Client: What surface of the target does this nanobody cover?

Consultant: A largely hydrophobic patch made of a helical stretch, strands and neighboring loops. The target is a putative restriction endonuclease domain-containing protein from Cyanophyceae. All structures and outcomes here are a model's predictions, and real binding may differ.

Client: These are the sequences, numbered sequentially along each chain rather than by an antibody scheme.

Target: MTTVLNLKPLQDKMQEYLASGLRLGWLINYQDRQVEIYREGTGVDVVAMPVVLSGEEILPGFRLEIL

Starting nanobody: QVQLVESGGGLVQPGGSLRLSCAASGSTSSFFARGWYRQAPGKQRELVAHIFDNGITNYADSVKGRFTISRDNAKNTVYLQMNSLKPEDTAVYYCNELEQEGGVIRPFGGGGYNSWGQGTQVTVSS

This is the structural model for those sequences.
């Protein structure tokens, strides 16, 4: 099993944040080299690294490059 | 719970300088990045500058060479030194941050998740 230990608690925490009003958040999984992008109302997107994460309309102009 | 408060704005003449402060109170997580955004009347809010927890900085092209972002960890404060101010810099300046806990990164502003504080007005006029 090559999954990151304790990933499920972090995923649960992200869902709690969404329920509390979070509109954009990232769960960065360096072990599996992927990012889970949490957005209000649209579910979770999973993208592989390398990736450029955008702040979208929440933090306009913010970008984070992960190689 | 973290609260971010902006201060240091004012009225200055073109070519003048101001230093903005973004002070944080409370701290249950470390910040991943903290930055300054601005919004002029009738325009979209835009990123001005940010500083990562590892000290790396980034600037919008329009302010590069004139503005400097820095931090004072002892005061839990991030500063924006603005030099050679132009009328185009007139805006309300807001502070916001990305907080991190484990692998989780999320925006947190002065009023909570995905929110903005009142900001601090910068006016550059003769």

Each step mutates the template, meaning the best binder so far. What do G103D and I105S do in CDR3?

Consultant: The binder's G103 and I105 form backbone hydrogen bonds with the target's I28 and W26 respectively, and I105 packs against both. Computed binding goes down sharply, and no reliable pose emerges. Polar side chains probably suit this greasy strand badly, though the two effects can't be separated.

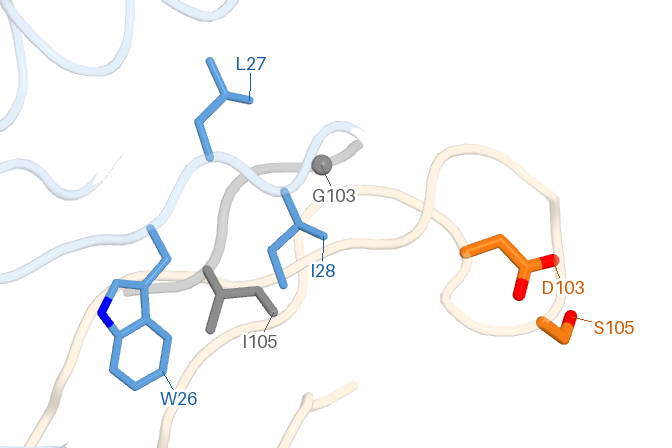
G103D and I105S overlaid near the target's W26, L27 and I28, with old side chains gray, new ones orange and target residues blue. The close-ups each come from a single predicted structure, whose polar contacts are dashed; the description keeps to bonds found in a majority of the models.

Client: What about G103V with V104I?

Consultant: G103 offers only its backbone bond, while V104 rests on the target's helical L10, M14 and Y17. This is a much better predicted binder and becomes the template. V103 keeps the bond and adds packing on the target's L27 and I28, I104 lies against K13, M14 and Y17, and the binder's E101 gains a hydrogen bond to Y17. Together, the larger branched side chains seem to fill the surface better.

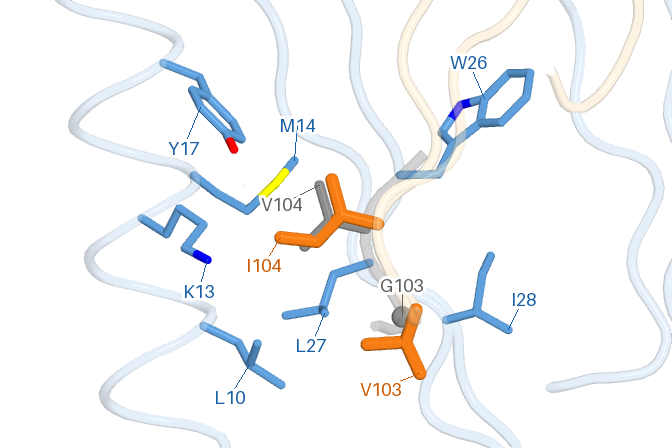
G103V and V104I with the target's L10, K13, M14, Y17, L27 and I28.

Client: And I105Q alone?

Consultant: I105 bonds to the backbone of the target's W26 and packs on W26 and I28. The mutation is predicted to be very harmful. Glutamine keeps the bond and still meets I28, but stops packing on W26, and the binder's V103 loses its packing on I28. The backbone bond apparently needs a nonpolar side chain supporting it.

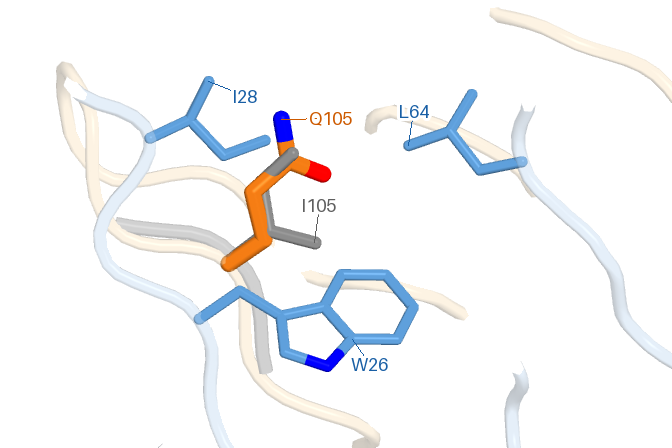
I105Q with the target's W26, I28 and L64.

Client: How does I104V fare with R106A?

Consultant: I104 covers the target's K13, M14 and Y17, and R106 lies on Y17 and L22. The pair is computed to be strongly unfavorable, with no dependable pose. Valine served at 104 in the starting binder, so suspicion falls on losing arginine's long side chain, although that isn't tested alone.

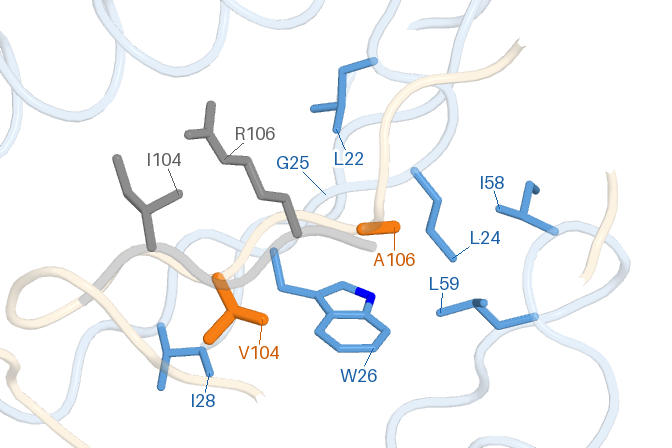
I104V and R106A with the target's L22, L24, W26 and I58.

Client: What happens with Q100R and G112Q?

Consultant: Neither old CDR3 residue touches the target consistently. Computed binding goes up, and both mutations join the template. The new residues make no steady contact at this stage either. Elsewhere, the binder's A33 gains the target's F62, while V103 loses packing on I28 and Y113 on L22. These shifts don't explain the gain.

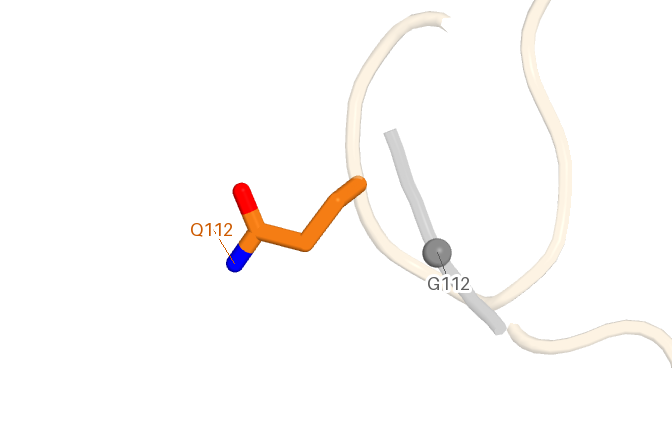
G112Q, with no target residue close enough to be drawn.

Client: What about F32Y in CDR1 with F52R in CDR2?

Consultant: Both phenylalanines pack on the target's L64, and F52 also meets F62. The result is a poorer predicted binder. Both replacements still reach L64, but R52 misses F62. Trading an aromatic ring for a charge on this hydrophobic patch is a plausible cost, though tyrosine's hydroxyl could also contribute.

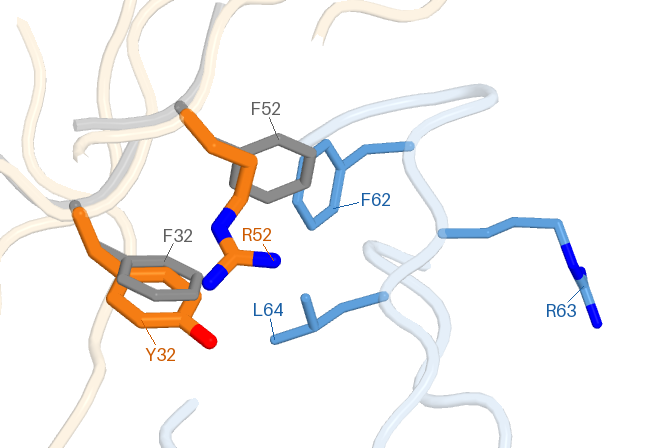
F32Y and F52R with the target's F62, R63 and L64.

Client: And F32L with N114F?

Consultant: F32 sits on the target's L64, and N114, in CDR3, on R23. Computed binding falls a long way, and the model can't place the binder with confidence. Losing one ring or crowding in the other might be responsible, but there are no contacts to judge by.

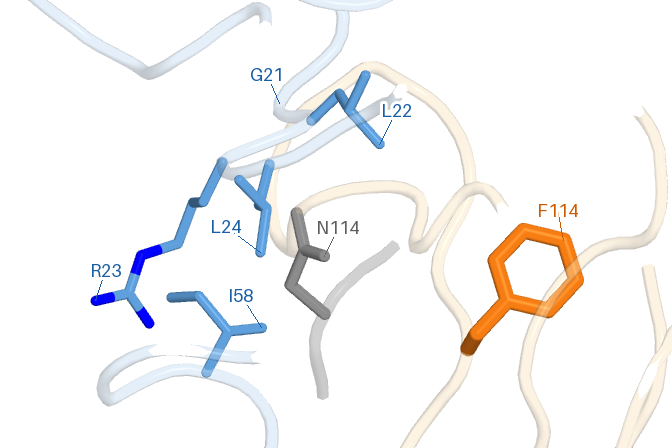
N114F overlaid near the target's G21, L22, R23 and L24.

Client: What does F32I do by itself?

Consultant: It replaces that same ring on the target's L64, and is predicted to be very harmful. Isoleucine only grazes L64. Being hydrophobic seems insufficient here, and the position probably needs the ring's reach.

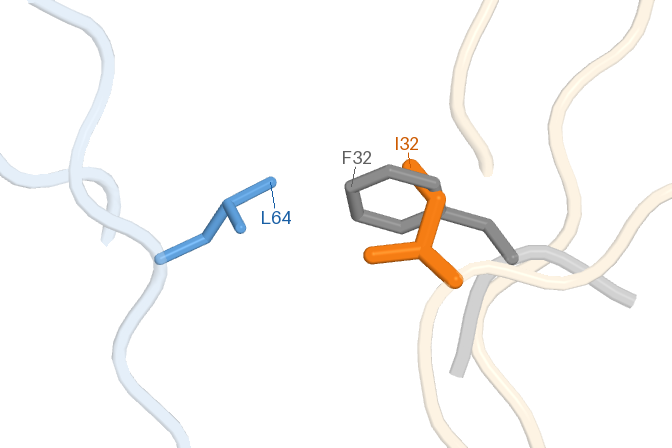
F32I with the target's L64.

Client: How about H50W in CDR2?

Consultant: H50 packs on the target's F62. Tryptophan is computed to be favorable and is carried into the template. It spans the target's L59 and F62, and the binder's framework Y37 gains hydrogen bonds to the backbone of L59 and P60. Some contacts go, including the binder's L47 bond to P60 and I105 packing on I28, but the broader ring likely covers this hydrophobic loop more fully.

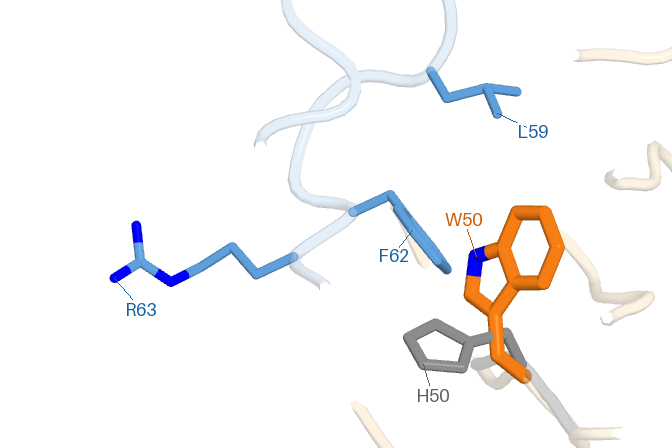
H50W with the target's L59, F62 and R63.

Client: What follows from I104L with G111A?

Consultant: I104 rests on the target's K13, M14 and Y17, and in this template the backbone of G111 bonds to R23. The variant is a far poorer predicted binder. L104 reaches the target's L10 and L27 and keeps K13 and M14, but leaves Y17. A111 merely brushes S20, and the binder's G110 and Q112 lose their bonds to R23, S20 and G21. Either leucine's shape or the added methyl could unsettle the loop.

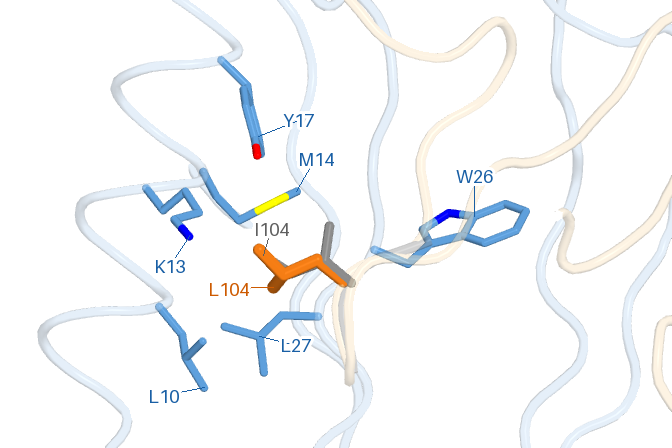
I104L with the target's L10, K13, M14, Y17 and L27.

Client: And I104L paired with I105L?

Consultant: The old isoleucines hold the target's helix and W26, respectively. Computed binding drops steeply. L104 again trades Y17 for L10 and L27, while L105 keeps W26 and adds I28. The binder's G110 and G111 lose their bonds to the target's R23. Both I104L variants fare badly, suggesting that the branching at 104 matters, though neither isolates it.

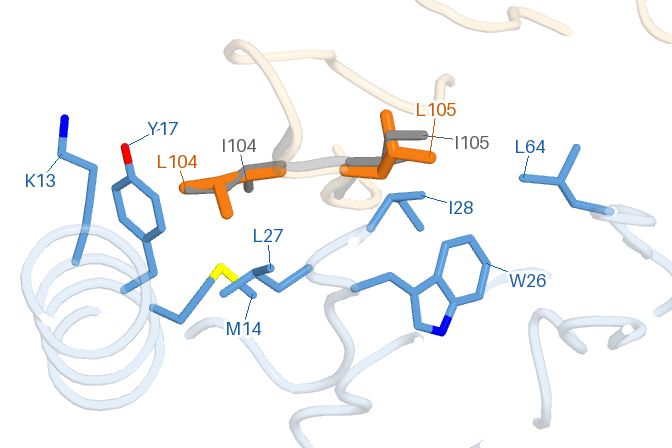
I104L and I105L with the target's K13, M14, Y17, W26 and I28.

Client: What about I104D?

Consultant: I104 is packed against the target's K13, M14 and Y17. Aspartate is computed to be highly unfavorable. It leaves the helix and only skims the target's I28 and Y30, and the binder's bonds to R23 disappear. Even with K13 nearby, a short charged side chain seems ill suited to this mostly nonpolar spot.

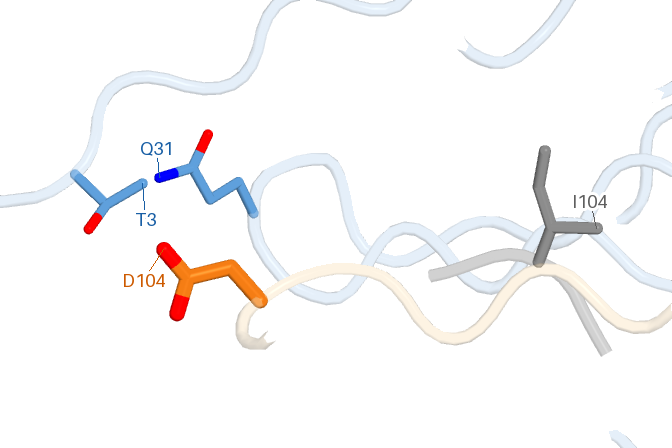
I104D with the target's T3 and Q31, with the old binder laid onto the new pose.

Client: How do I105L and G111S fare?

Consultant: I105 bonds to and packs on the target's W26, and G111 bonds to R23. They make a poorer predicted binder. L105 keeps W26 and adds I28, but S111 has no stable contact, and the binder's G110 and Q112 lose bonds to R23 and S20. Glycine's flexibility may help this stretch settle, although leucine could share the blame.

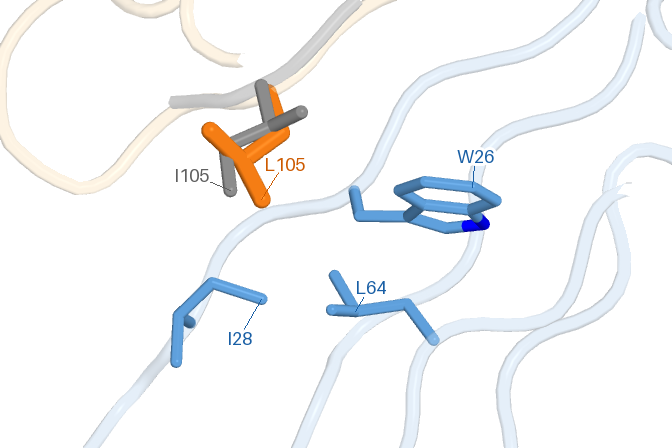
I105L with the target's W26, I28 and L64.

Client: What do R106S and G110D do?

Consultant: R106 lies across the target's Y17 and L22, and G110 pairs with the backbone of R23. Together the mutations are predicted to be very harmful, leaving no trustworthy pose. This echoes the earlier shortening of R106, but again a second mutation clouds the cause.

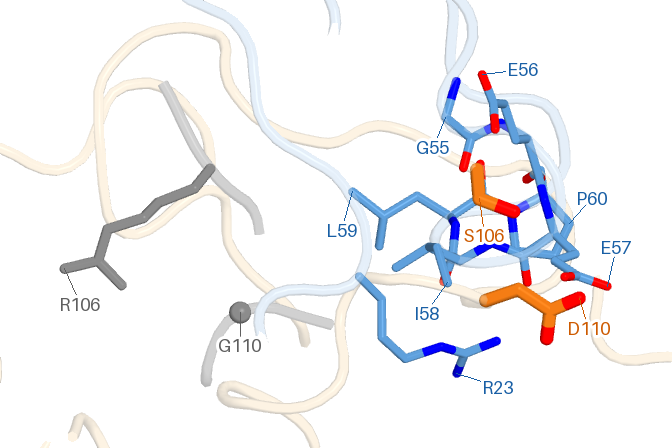
R106S and G110D overlaid near the target's R23, E56, E57, I58 and L59.

Client: And W50I with N96F?

Consultant: W50 covers the target's L59 and F62, and N96, in CDR3, touches L59. Computed binding goes down by a wide margin. The binder shifts position, with I50 only brushing the target's L64 and F96 finding no lasting contact. Removing one large ring and adding another elsewhere probably spoils the fit around L59.

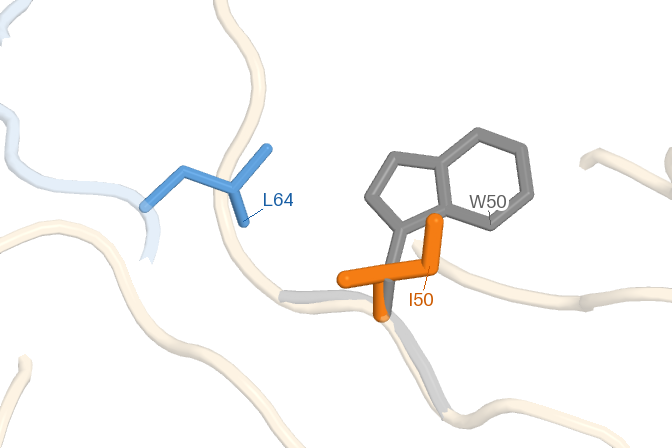
W50I with the target's L64, with the old binder laid onto the new pose.

Client: What about F52P with P107I?

Consultant: F52 packs on the target's F62 and L64, and P107 on L24, I58 and L59. This is a much poorer predicted binder. The pose moves, and P52 loses steady contact. I107 keeps proline's partners and adds a backbone bond to L24, yet the binder's bonds to R23 vanish. The lost ring is a likely cost, and swapping prolines may also reshape both loops.

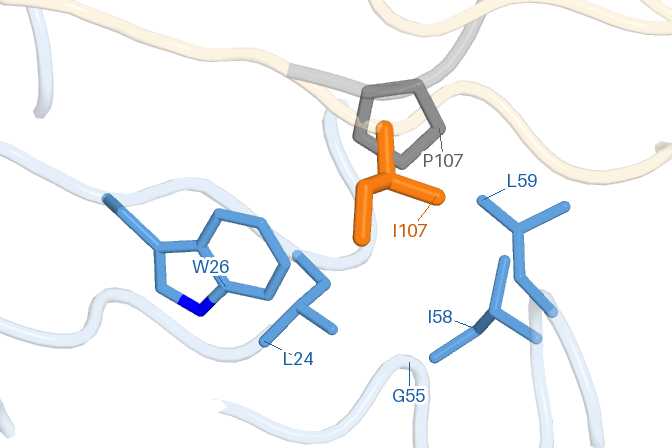
P107I with the target's L24, W26, I58 and L59.

Client: How does I105F do with Q112V?

Consultant: I105 holds the target's W26, while Q112 now bonds to the backbone of S20 and G21 and packs on G21. The pair is computed to be unfavorable. F105 keeps W26 and adds I28, but V112 hardly reaches G21, and the binder's W116 leaves the target's L59. Valine's side chain can't form hydrogen bonds, which may outweigh any added packing.

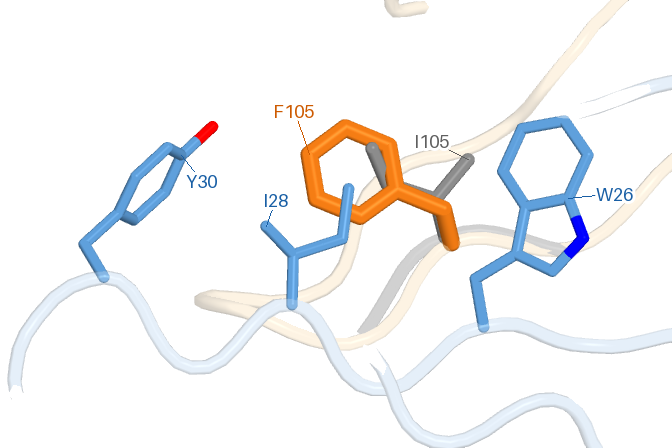
I105F with the target's W26, I28 and Y30.

Client: And N96A with G110K?

Consultant: N96 touches the target's L59, and G110 bonds to the backbone of R23. The pair is predicted to be harmless but no real help, so the template stays. A96 keeps just a faint touch on L59, K110 packs on the target's Y17, and the binder's G111 and Q112 lose their bonds. New packing, including the binder's F108 on L59 and Y113 on S20 and G21, may compensate.

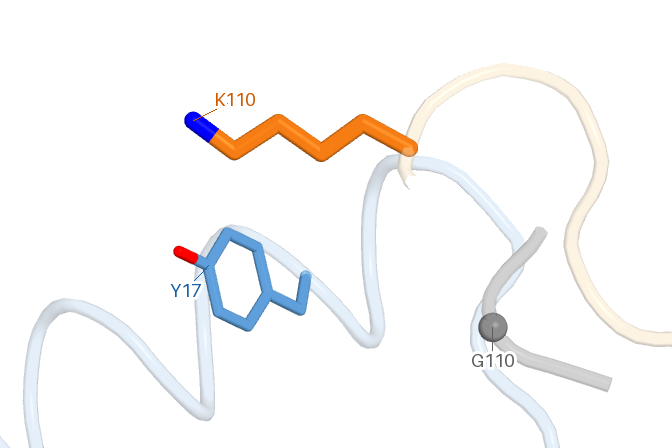
G110K with the target's Y17, with the old binder laid onto the new pose.

Client: Which design comes out best overall?

Consultant: The template carrying H50W, Q100R, G103V, V104I and G112Q. It is a far better predicted binder than the start, and its modelled interface is confident.

Its sequence is: QVQLVESGGGLVQPGGSLRLSCAASGSTSSFFARGWYRQAPGKQRELVAWIFDNGITNYADSVKGRFTISRDNAKNTVYLQMNSLKPEDTAVYYCNELEREGVIIRPFGGGQYNSWGQGTQVTVSS

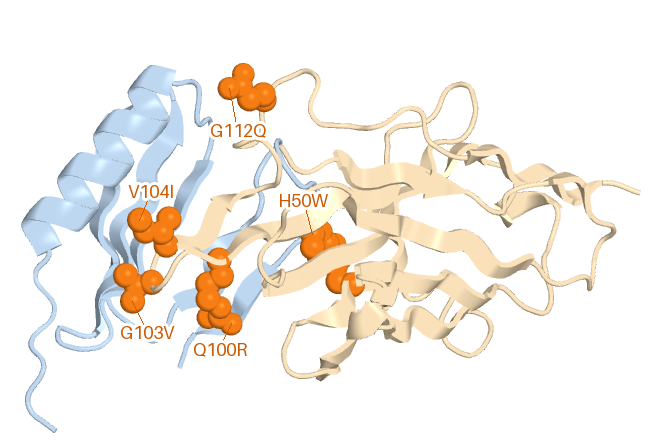
The whole final complex, with the target pale blue, the binder pale orange and side chains that differ from the start as orange spheres.

Client: So what does this target want from a binder?

Consultant: The predictions favor a CDR3 that pairs with the backbone of the target's W26 and I28 and carries branched hydrophobic side chains: valine at 103, isoleucine at 104 against the helix, and isoleucine at 105 on W26. The long R106 on the target's Y17 and L22, and P107 on L24, I58 and L59, look worth keeping, though neither is tested alone.

They also favor aromatic rings at binder positions 32, 50 and 52, covering the target's L59, F62 and L64. At the edge, the binder's E101 forms a salt bridge with K13, while G110, G111 and Q112 hydrogen bond to R23, S20 and G21, though other packing can apparently replace those hydrogen bonds.

They argue against polar or charged residues at 104 and 105, against shrinking the aromatic rings, and against assuming that leucine can stand in for isoleucine.